User: The target is a glutaredoxin domain-containing protein from Rhabditomorpha.

Target sequence: MKLIALFSLATIAMVSGASTKDTKEDEMAARISSDIHSHKVIMYSKTYCPYSKKLKKLLNIYSINDLKVIELDRQKEMKGMQNILKRMTGRSTVPQLFIDGEFVGGHDETRAIEDRGELRKMLERARAL

Starting minibinder: SLEGLIRELQEIHREYMKDYNKAKRKAEEAGGEEKEAYEELARMILKDMFEDMRESVEAYLRQ

Structure prediction before any mutation:
């Protein structure tokens, strides 16, 4: 009886149609979500993007103790990652900055926050300084 | 201002073109799979340049 129940569970999972594509997309989304919430500051970037370069320079004003930069153009699954980020943030471009698990924006939004004198406070709240 | 937007678009063009031209030069020097990789990089740079310009224009139009 216990062996039959295990077979039934496995059969139901196969019949319910969990797609390999859907599973891979879900795993990628979970990894992105995990990275966003496990790093105090994380930035999605492309090595050649001028606004990504400018945002890096802006952040370098601060001695951030946990800054992760993910270069999308170096990722094997770049297009899938960009699609997931677009669904999360509404943005199709880089850079995309997250502080303490919250989306901040790109370079222009972050510059505006810095110009208001608020970026240091955000980093301090995240314990990133 | 419209003049501010034009200046921003010119800066976007100038900065992306540095990396675009570098990628094209590397493609000219390479062969096979390496050449195709640099050609793809050049295409990505060009696409991203126009997307950034589009976002700048849209932000201007929303103010």
């Amino acid at each position: 009886m216990k062996l039959i129940a295990l077979f039934s569970l496995a059969t139901i999972a196969m019949v319910s149609g969990a797609s390999t594509k859907d599973t891979k997309e879900d795993e990628m989304a979970a990894r992105i979500s995990s990275d966003i919430h496990s790093h105090k500051v994380i930035m999605y970037s492309k090595t050649y993007c001028p606004y990504s370069k400018k945002l890096k320079k802006l952040l370098n004003i601060y001695s951030i103790n946990d800054l992760k930069v993910i270069e999308l153009d170096r990722q094997k699954e770049m297009k899938g990652m960009q699609n997931i980020l677009k669904r999360m943030t509404g943005r199709s471009t880089v850079p995309q900055l997250f502080i303490d698990g919250e989306f901040v924006g790109g370079h222009d939004e972050t510059r505006a926050i810095e110009d208001r004198g608020e970026l240091r406070k955000m980093l301090e709240r995240a314990r990133a300084l | 201002s419209l003049e501010g937007l034009i200046r921003e678009l010119q800066e976007i063009h100038r900065e992306y073109m540095k990396d675009y031209n570098k990628a094209k030069r590397k493609a000219e020097e390479a062969g096979g799979e390496e050449k195709e990789a640099y050609e793809e990089l050049a295409r990505m740079i060009l696409k991203d340049m126009f997307e950034d310009m589009r976002e700048s224009v849209e932000a201007y139009l929303r103010q």

Advisor: All the structures and binding effects discussed here are computed, not measured.

User: What does E51D do in the first round?

Advisor: It is expected to reduce affinity sharply. Glu51, on the binder's second helix, hydrogen-bonds to target Ser92 and rests against Thr93. With aspartate, the binder cannot be placed reliably. The shorter side chain may fall short of contacts that this particular sequence depends on. The starting design remains the parent sequence.

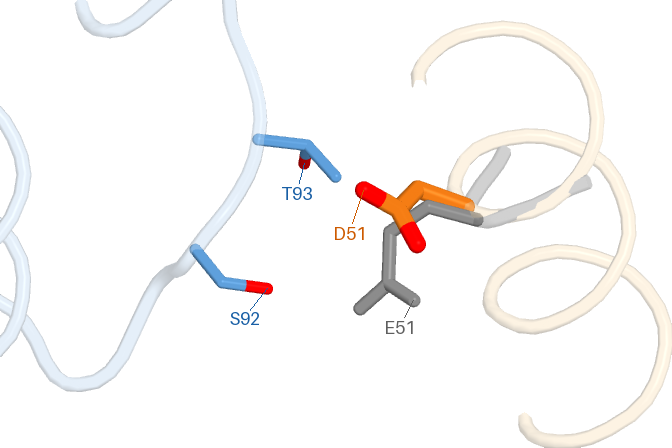
E51D overlaid on the parent pose near target Ser92 and Thr93, with the old side chain gray, the new one orange and target residues blue. In every panel, a dashed line is a polar contact in that particular model; the text goes by what most predictions agree on, which may be fewer bonds.

User: What about I45L?

Advisor: A large loss of affinity is predicted. Binder Ile45, on the second helix, packs against Tyr48 in a target loop, and the leucine variant has no dependable binding mode. Both residues are hydrophobic and equal in size, so the position of the branch may be what matters.

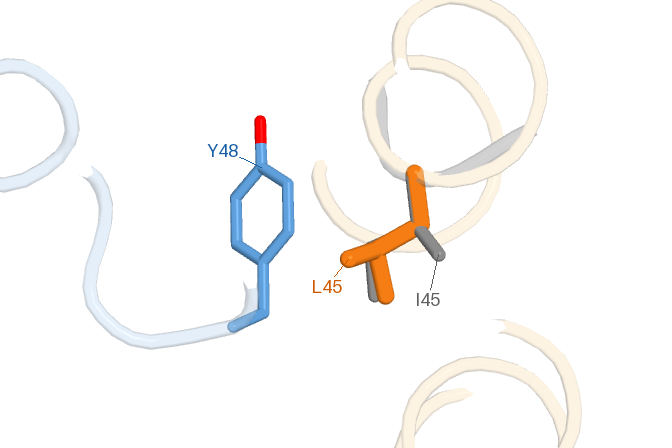
I45L overlaid on the parent pose beside target Tyr48.

User: How does E8R/M44F fare?

Advisor: The pair is expected to reduce affinity greatly. Glu8, on the binder's first helix, hydrogen-bonds to target Tyr51 but lies near the similarly charged Asp108. Binder Met44, on the second helix, touches target Met78. The variant's placement is too uncertain to show new contacts, and neither substitution can be blamed alone.

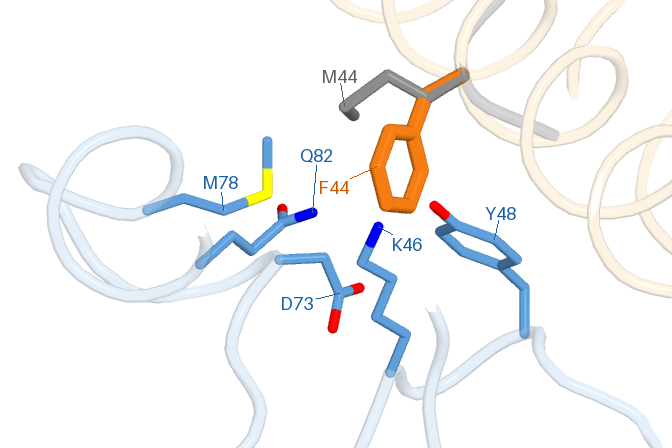
M44F overlaid on the parent pose among target Lys46, Tyr48, Asp73, Met78 and Gln82.

User: And E8K/D52H?

Advisor: This is expected to enhance affinity greatly, and it becomes the parent sequence. Binder Lys8 gives up the hydrogen bond to target Tyr51 but replaces the like-charge pairing with a salt bridge to Asp108. On the second helix, Asp52 only grazes the target, whereas His52 packs against target Tyr51 and Thr93 and hydrogen-bonds to the backbone of Val94. Nearby contacts shift too, with binder Glu11 trading a salt bridge to target Lys54 for a hydrogen bond to Tyr51. Both substitutions plausibly help, but their shares cannot be separated.

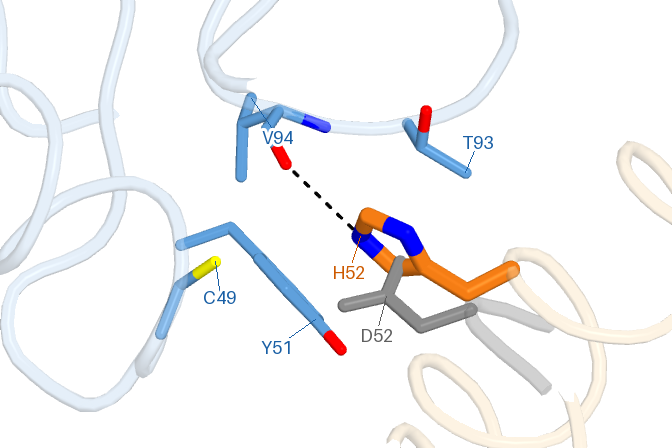
D52H with target Cys49, Tyr51, Thr93 and Val94.

User: What happens with I12W/E51Y?

Advisor: Predicted affinity falls steeply. In the parent sequence, Ile12 on the first helix lies against target Tyr51, and binder Glu51 hydrogen-bonds to target Ser92. No reliable complex emerges with the two aromatic replacements. Their bulk may crowd the interface, though either could be responsible.

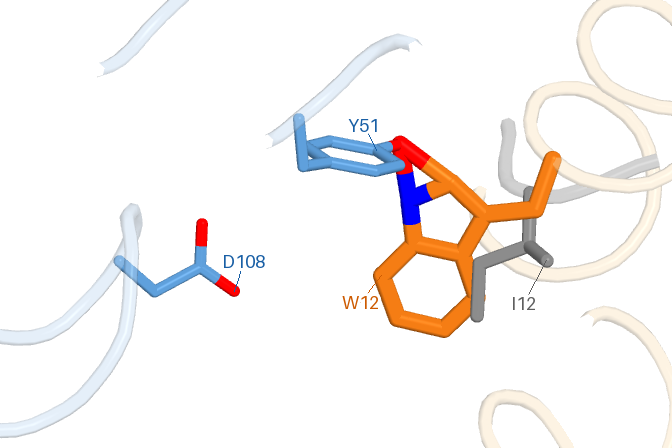
I12W with target Tyr51 and Asp108.

User: What does E15Q do?

Advisor: It is expected to reduce affinity markedly. Glu15, on the binder's first helix, lies across target Pro50, Tyr51 and Lys54. Gln15 keeps only the Pro50 contact, and binder Glu11 loses its hydrogen bond to target Tyr51. Glutamine is nearly the same size as glutamate, but it covers less of this target helix, which may contribute to the loss.

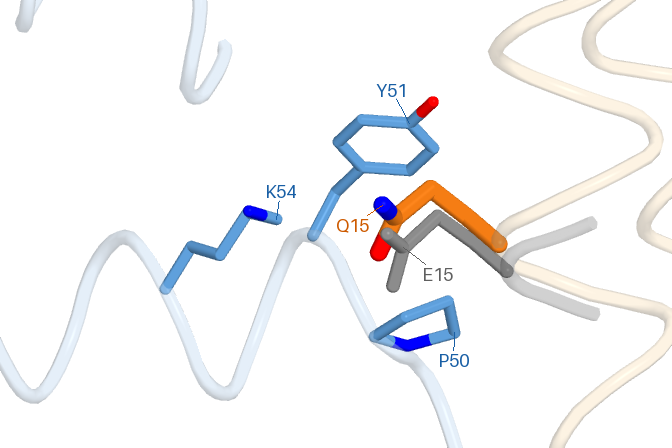
E15Q with target Pro50, Tyr51 and Lys54.

User: How about E15L/Y16F?

Advisor: These substitutions are expected to enhance affinity, and both are carried forward. Binder Leu15 touches target Pro50, Tyr51 and Lys54, as glutamate does, and neighbouring Phe16 keeps the tyrosine's packing against target Pro50 and Tyr51. Binder Lys8 gains a hydrogen bond to target Tyr51, while binder Asp19 loses its salt bridge to target Lys53. Since the substituted positions keep their partners, the gain may come from covering the proline and aromatic rings with less polar groups, which are easier to take out of water.

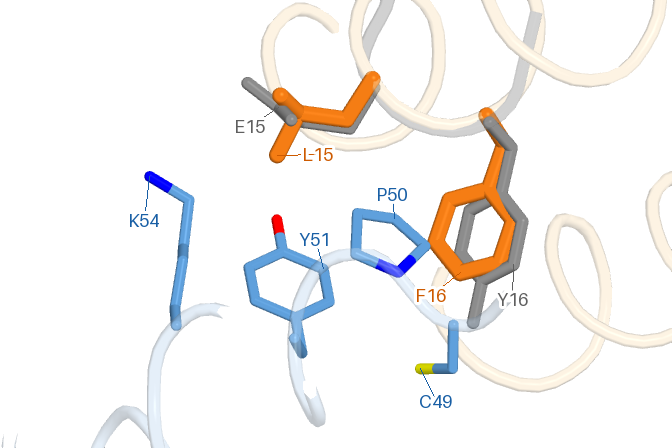
E15L/Y16F with target Cys49, Pro50, Tyr51 and Lys54.

User: What comes of D19W?

Advisor: Affinity is expected to stay about the same, so the parent sequence is kept. Asp19, on the binder's first helix, only skims target Tyr48, Pro50 and Lys53. Trp19 leans against that lysine, but binder Glu51 loses its hydrogen bond to target Ser92. The two changes may offset each other.

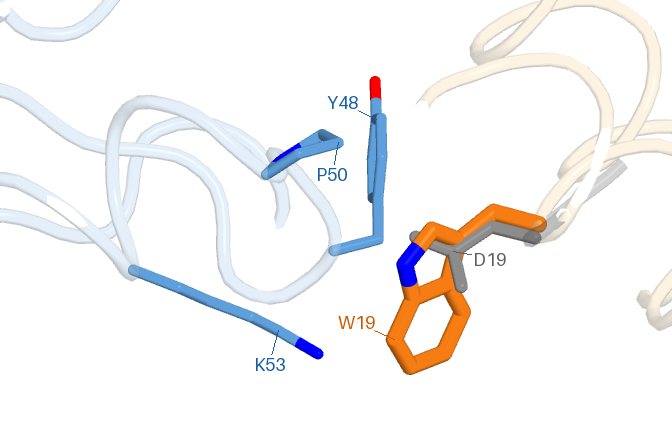
D19W with target Tyr48, Pro50 and Lys53.

User: And the round with K8F/L41Y?

Advisor: It is expected to reduce affinity severely. Phenylalanine can supply neither binder Lys8's salt bridge to target Asp108 nor its hydrogen bond to Tyr51. On the second helix, a larger ring replaces binder Leu41 where it meets target Tyr48. The variant's position on the target is unresolved, so lost charge pairing and crowding both remain possible causes.

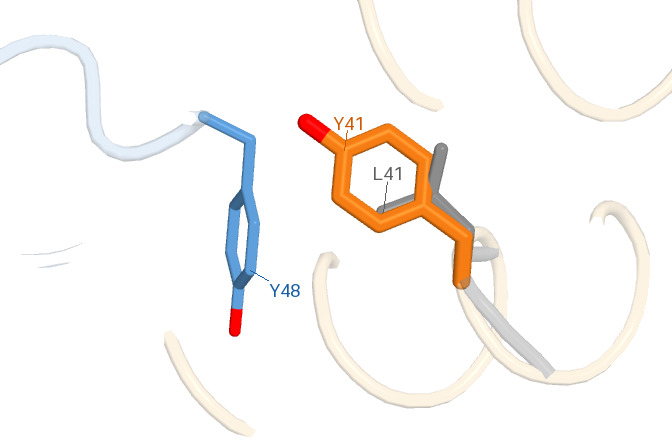
L41Y overlaid on the parent pose beside target Tyr48.

User: What is the effect of K8E/L15E?

Advisor: A large drop in affinity is expected from restoring these two starting residues. Binder Glu8 loses the lysine's bonds to target Tyr51 and Asp108 and again puts negative charge near that aspartate. Binder Glu15 touches only target Pro50, where leucine also reaches Tyr51 and Lys54. Binder Glu11 and Asp19 regain salt bridges to target Lys54 and Lys53, respectively, but these apparently cannot make up for the repulsion and thinner packing.

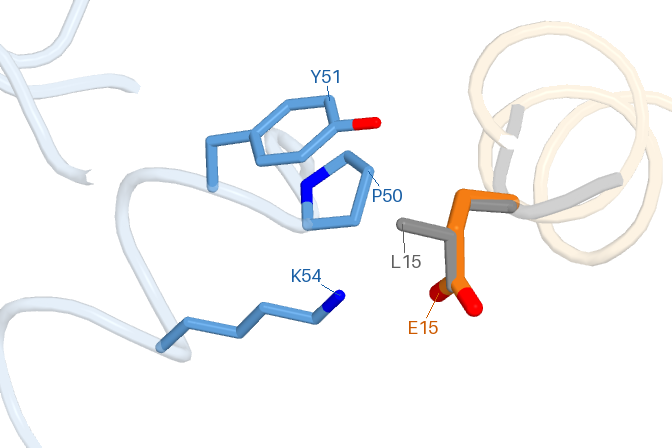
L15E with target Pro50, Tyr51 and Lys54.

User: How does I12S/F16K compare?

Advisor: Modelled affinity is far lower. Binder Ile12 and Phe16 together cover target Tyr51, with Phe16 also on Pro50, and their replacements give no trustworthy arrangement. Serine removes nonpolar bulk and lysine brings charge into the same patch, so the pair probably disrupts its hydrophobic packing.

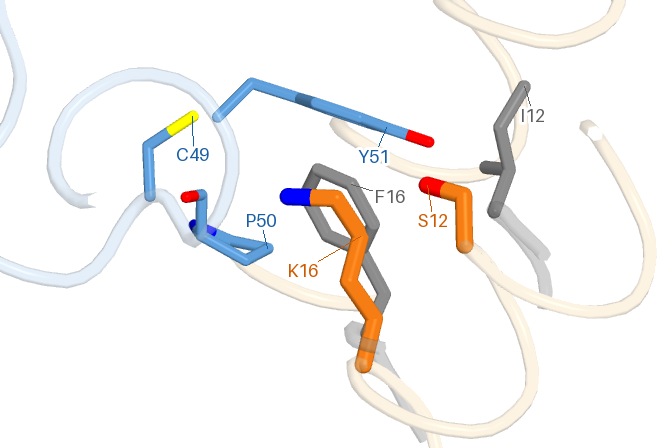
I12S/F16K overlaid on the parent pose near target Cys49, Pro50 and Tyr51.

User: What about D19E?

Advisor: This substitution is expected to enhance affinity, and it joins the parent sequence. Binder Asp19 scarcely reaches the target, whereas Glu19 forms a salt bridge with target Lys53. The extra methylene probably brings the same charge within better reach. Elsewhere, binder Lys22 now lies near the like charge of target Lys53, while binder Arg54 loses both its hydrogen bond to target Ser92 and an unfavorable approach to target Lys86.

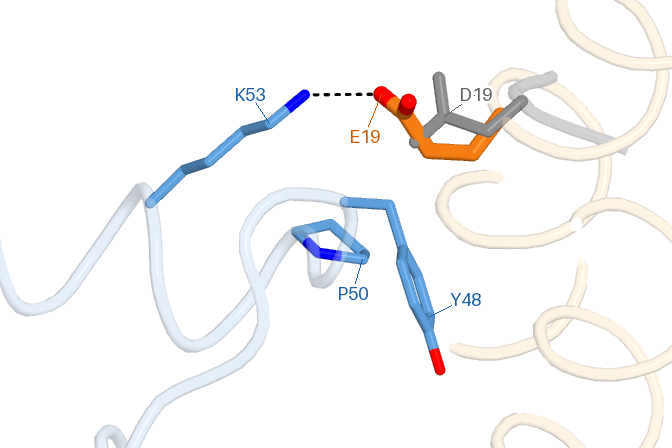
D19E with target Tyr48, Pro50 and Lys53.

User: What does F16V do?

Advisor: It is expected to reduce affinity. Binder Phe16 packs against target Pro50 and Tyr51, but Val16 only brushes Pro50, and binder Lys8 loses its hydrogen bond to target Tyr51. Being hydrophobic seems insufficient here without the reach and broad face of an aromatic ring.

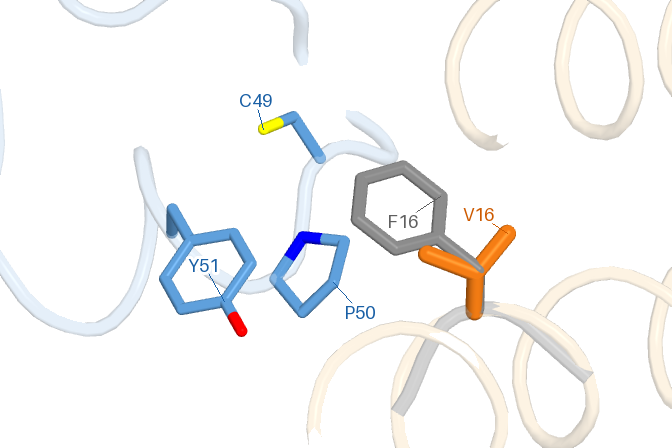
F16V with target Cys49, Pro50 and Tyr51.

User: And F16V/D48P?

Advisor: The expected loss of affinity is large. Besides removing the ring at binder position 16, this replaces second-helix Asp48, which forms a salt bridge with target Lys46 and both hydrogen-bonds to and packs against target Tyr48. The variant has no convincing bound structure. Because F16V alone does less harm, proline probably adds to the damage, by removing those polar bonds, distorting the helix, or both.

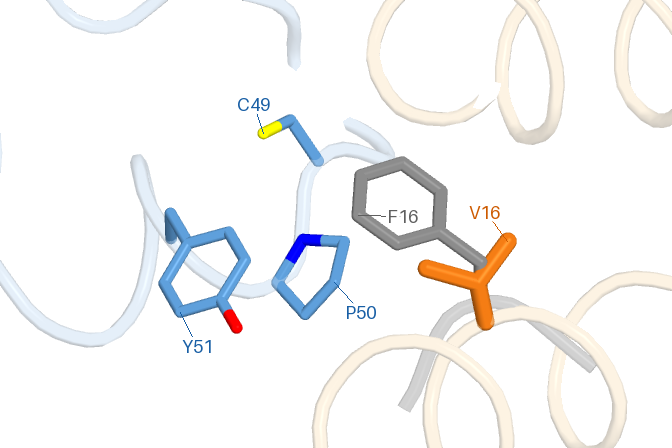
F16V overlaid on the parent pose near target Cys49, Pro50 and Tyr51.

User: How does L15D/H52E fare?

Advisor: Together they are expected to reduce affinity. Binder Asp15 keeps target Pro50 and forms a salt bridge with Lys54, but lacks the leucine's contact with Tyr51. Binder Glu52 still packs against target Tyr51 and Thr93, without the histidine's hydrogen bond to the Val94 backbone. Binder Glu11 also leaves its packing on target Tyr51 and pairs with Lys54. The new salt bridges seem not to repay these losses, though the round isolates neither substitution.

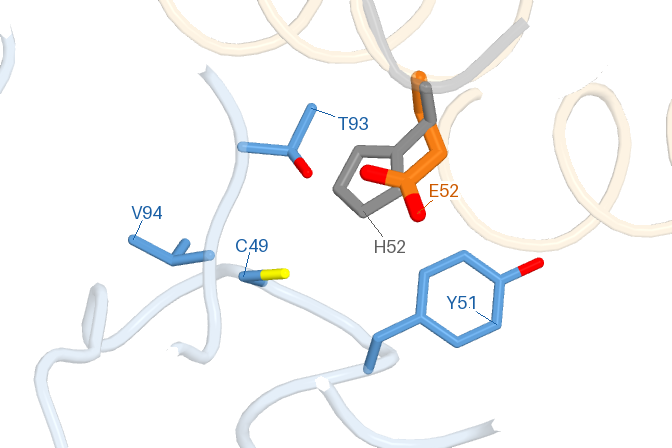
H52E with target Cys49, Tyr51, Thr93 and Val94.

User: What happens with K18E/E51D?

Advisor: Predicted affinity is essentially unchanged, and the parent sequence stays. Position 18, on the binder's first helix, has no lasting target contact with either residue. Binder Asp51 loses the glutamate's hydrogen bond to target Ser92 and only grazes Ser92 and Thr93. E51D is very costly in the starting design, so the interface may now have enough support elsewhere to tolerate it, although compensation by K18E cannot be excluded.

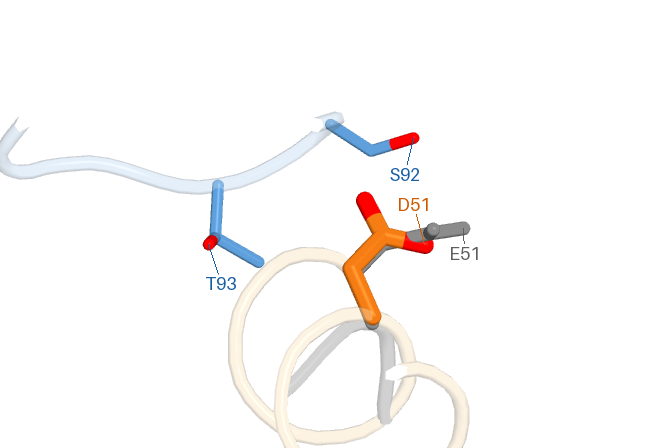
E51D with target Ser92 and Thr93.

User: Which design ranks highest overall?

Advisor: The one carrying E8K/E15L/Y16F/D19E/D52H. This combination is expected to enhance affinity greatly over the start, and its interface is modelled with confidence.

Its sequence: SLEGLIRKLQEIHRLFMKEYNKAKRKAEEAGGEEKEAYEELARMILKDMFEHMRESVEAYLRQ

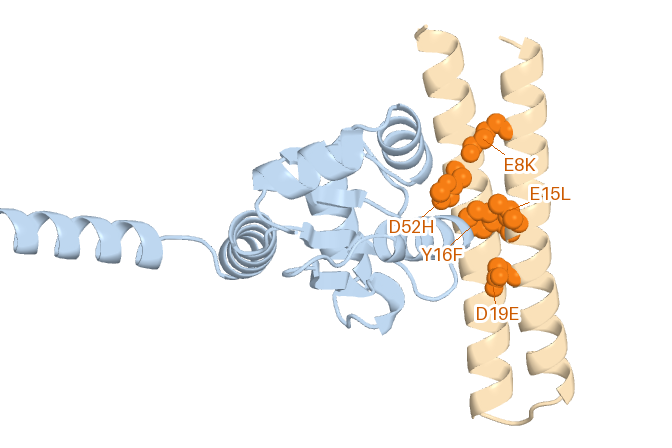
The whole final complex, with the target pale blue, the binder pale orange and the side chains that differ from the start as orange spheres.

User: What does this target want from a binder?

Advisor: The predictions favor nonpolar cover for target Pro50 and Tyr51, supplied by Ile12, Leu15 and an aromatic Phe16 on the binder's first helix. Complementary charges flank that patch: binder Lys8 faces target Asp108, and binder Glu19 is long enough to reach target Lys53.

On the second helix, they favor keeping hydrophobic Leu41, Met44 and Ile45 around target Tyr48, with binder Asp48 bonding to that tyrosine and to target Lys46. Binder His52 combines packing with a hydrogen bond to the backbone of target Val94. Binder Glu51 and Glu55 add hydrogen bonds to the target loop holding Ser92 and Thr93, though the need for Glu51 appears to depend on the surrounding sequence and Glu55 is never varied.

Single substitutions argue against leucine at binder position 45, glutamine at 15 and valine at 16. Paired substitutions, where blame is less certain, argue against an acid or phenylalanine at 8, polar replacements at 12 and 16, large rings at 12, 41, 44 and 51, and proline at 48. Overall, the predictions favor closely fitted hydrophobic side chains around the two target tyrosines, bordered by polar groups of suitable charge and length.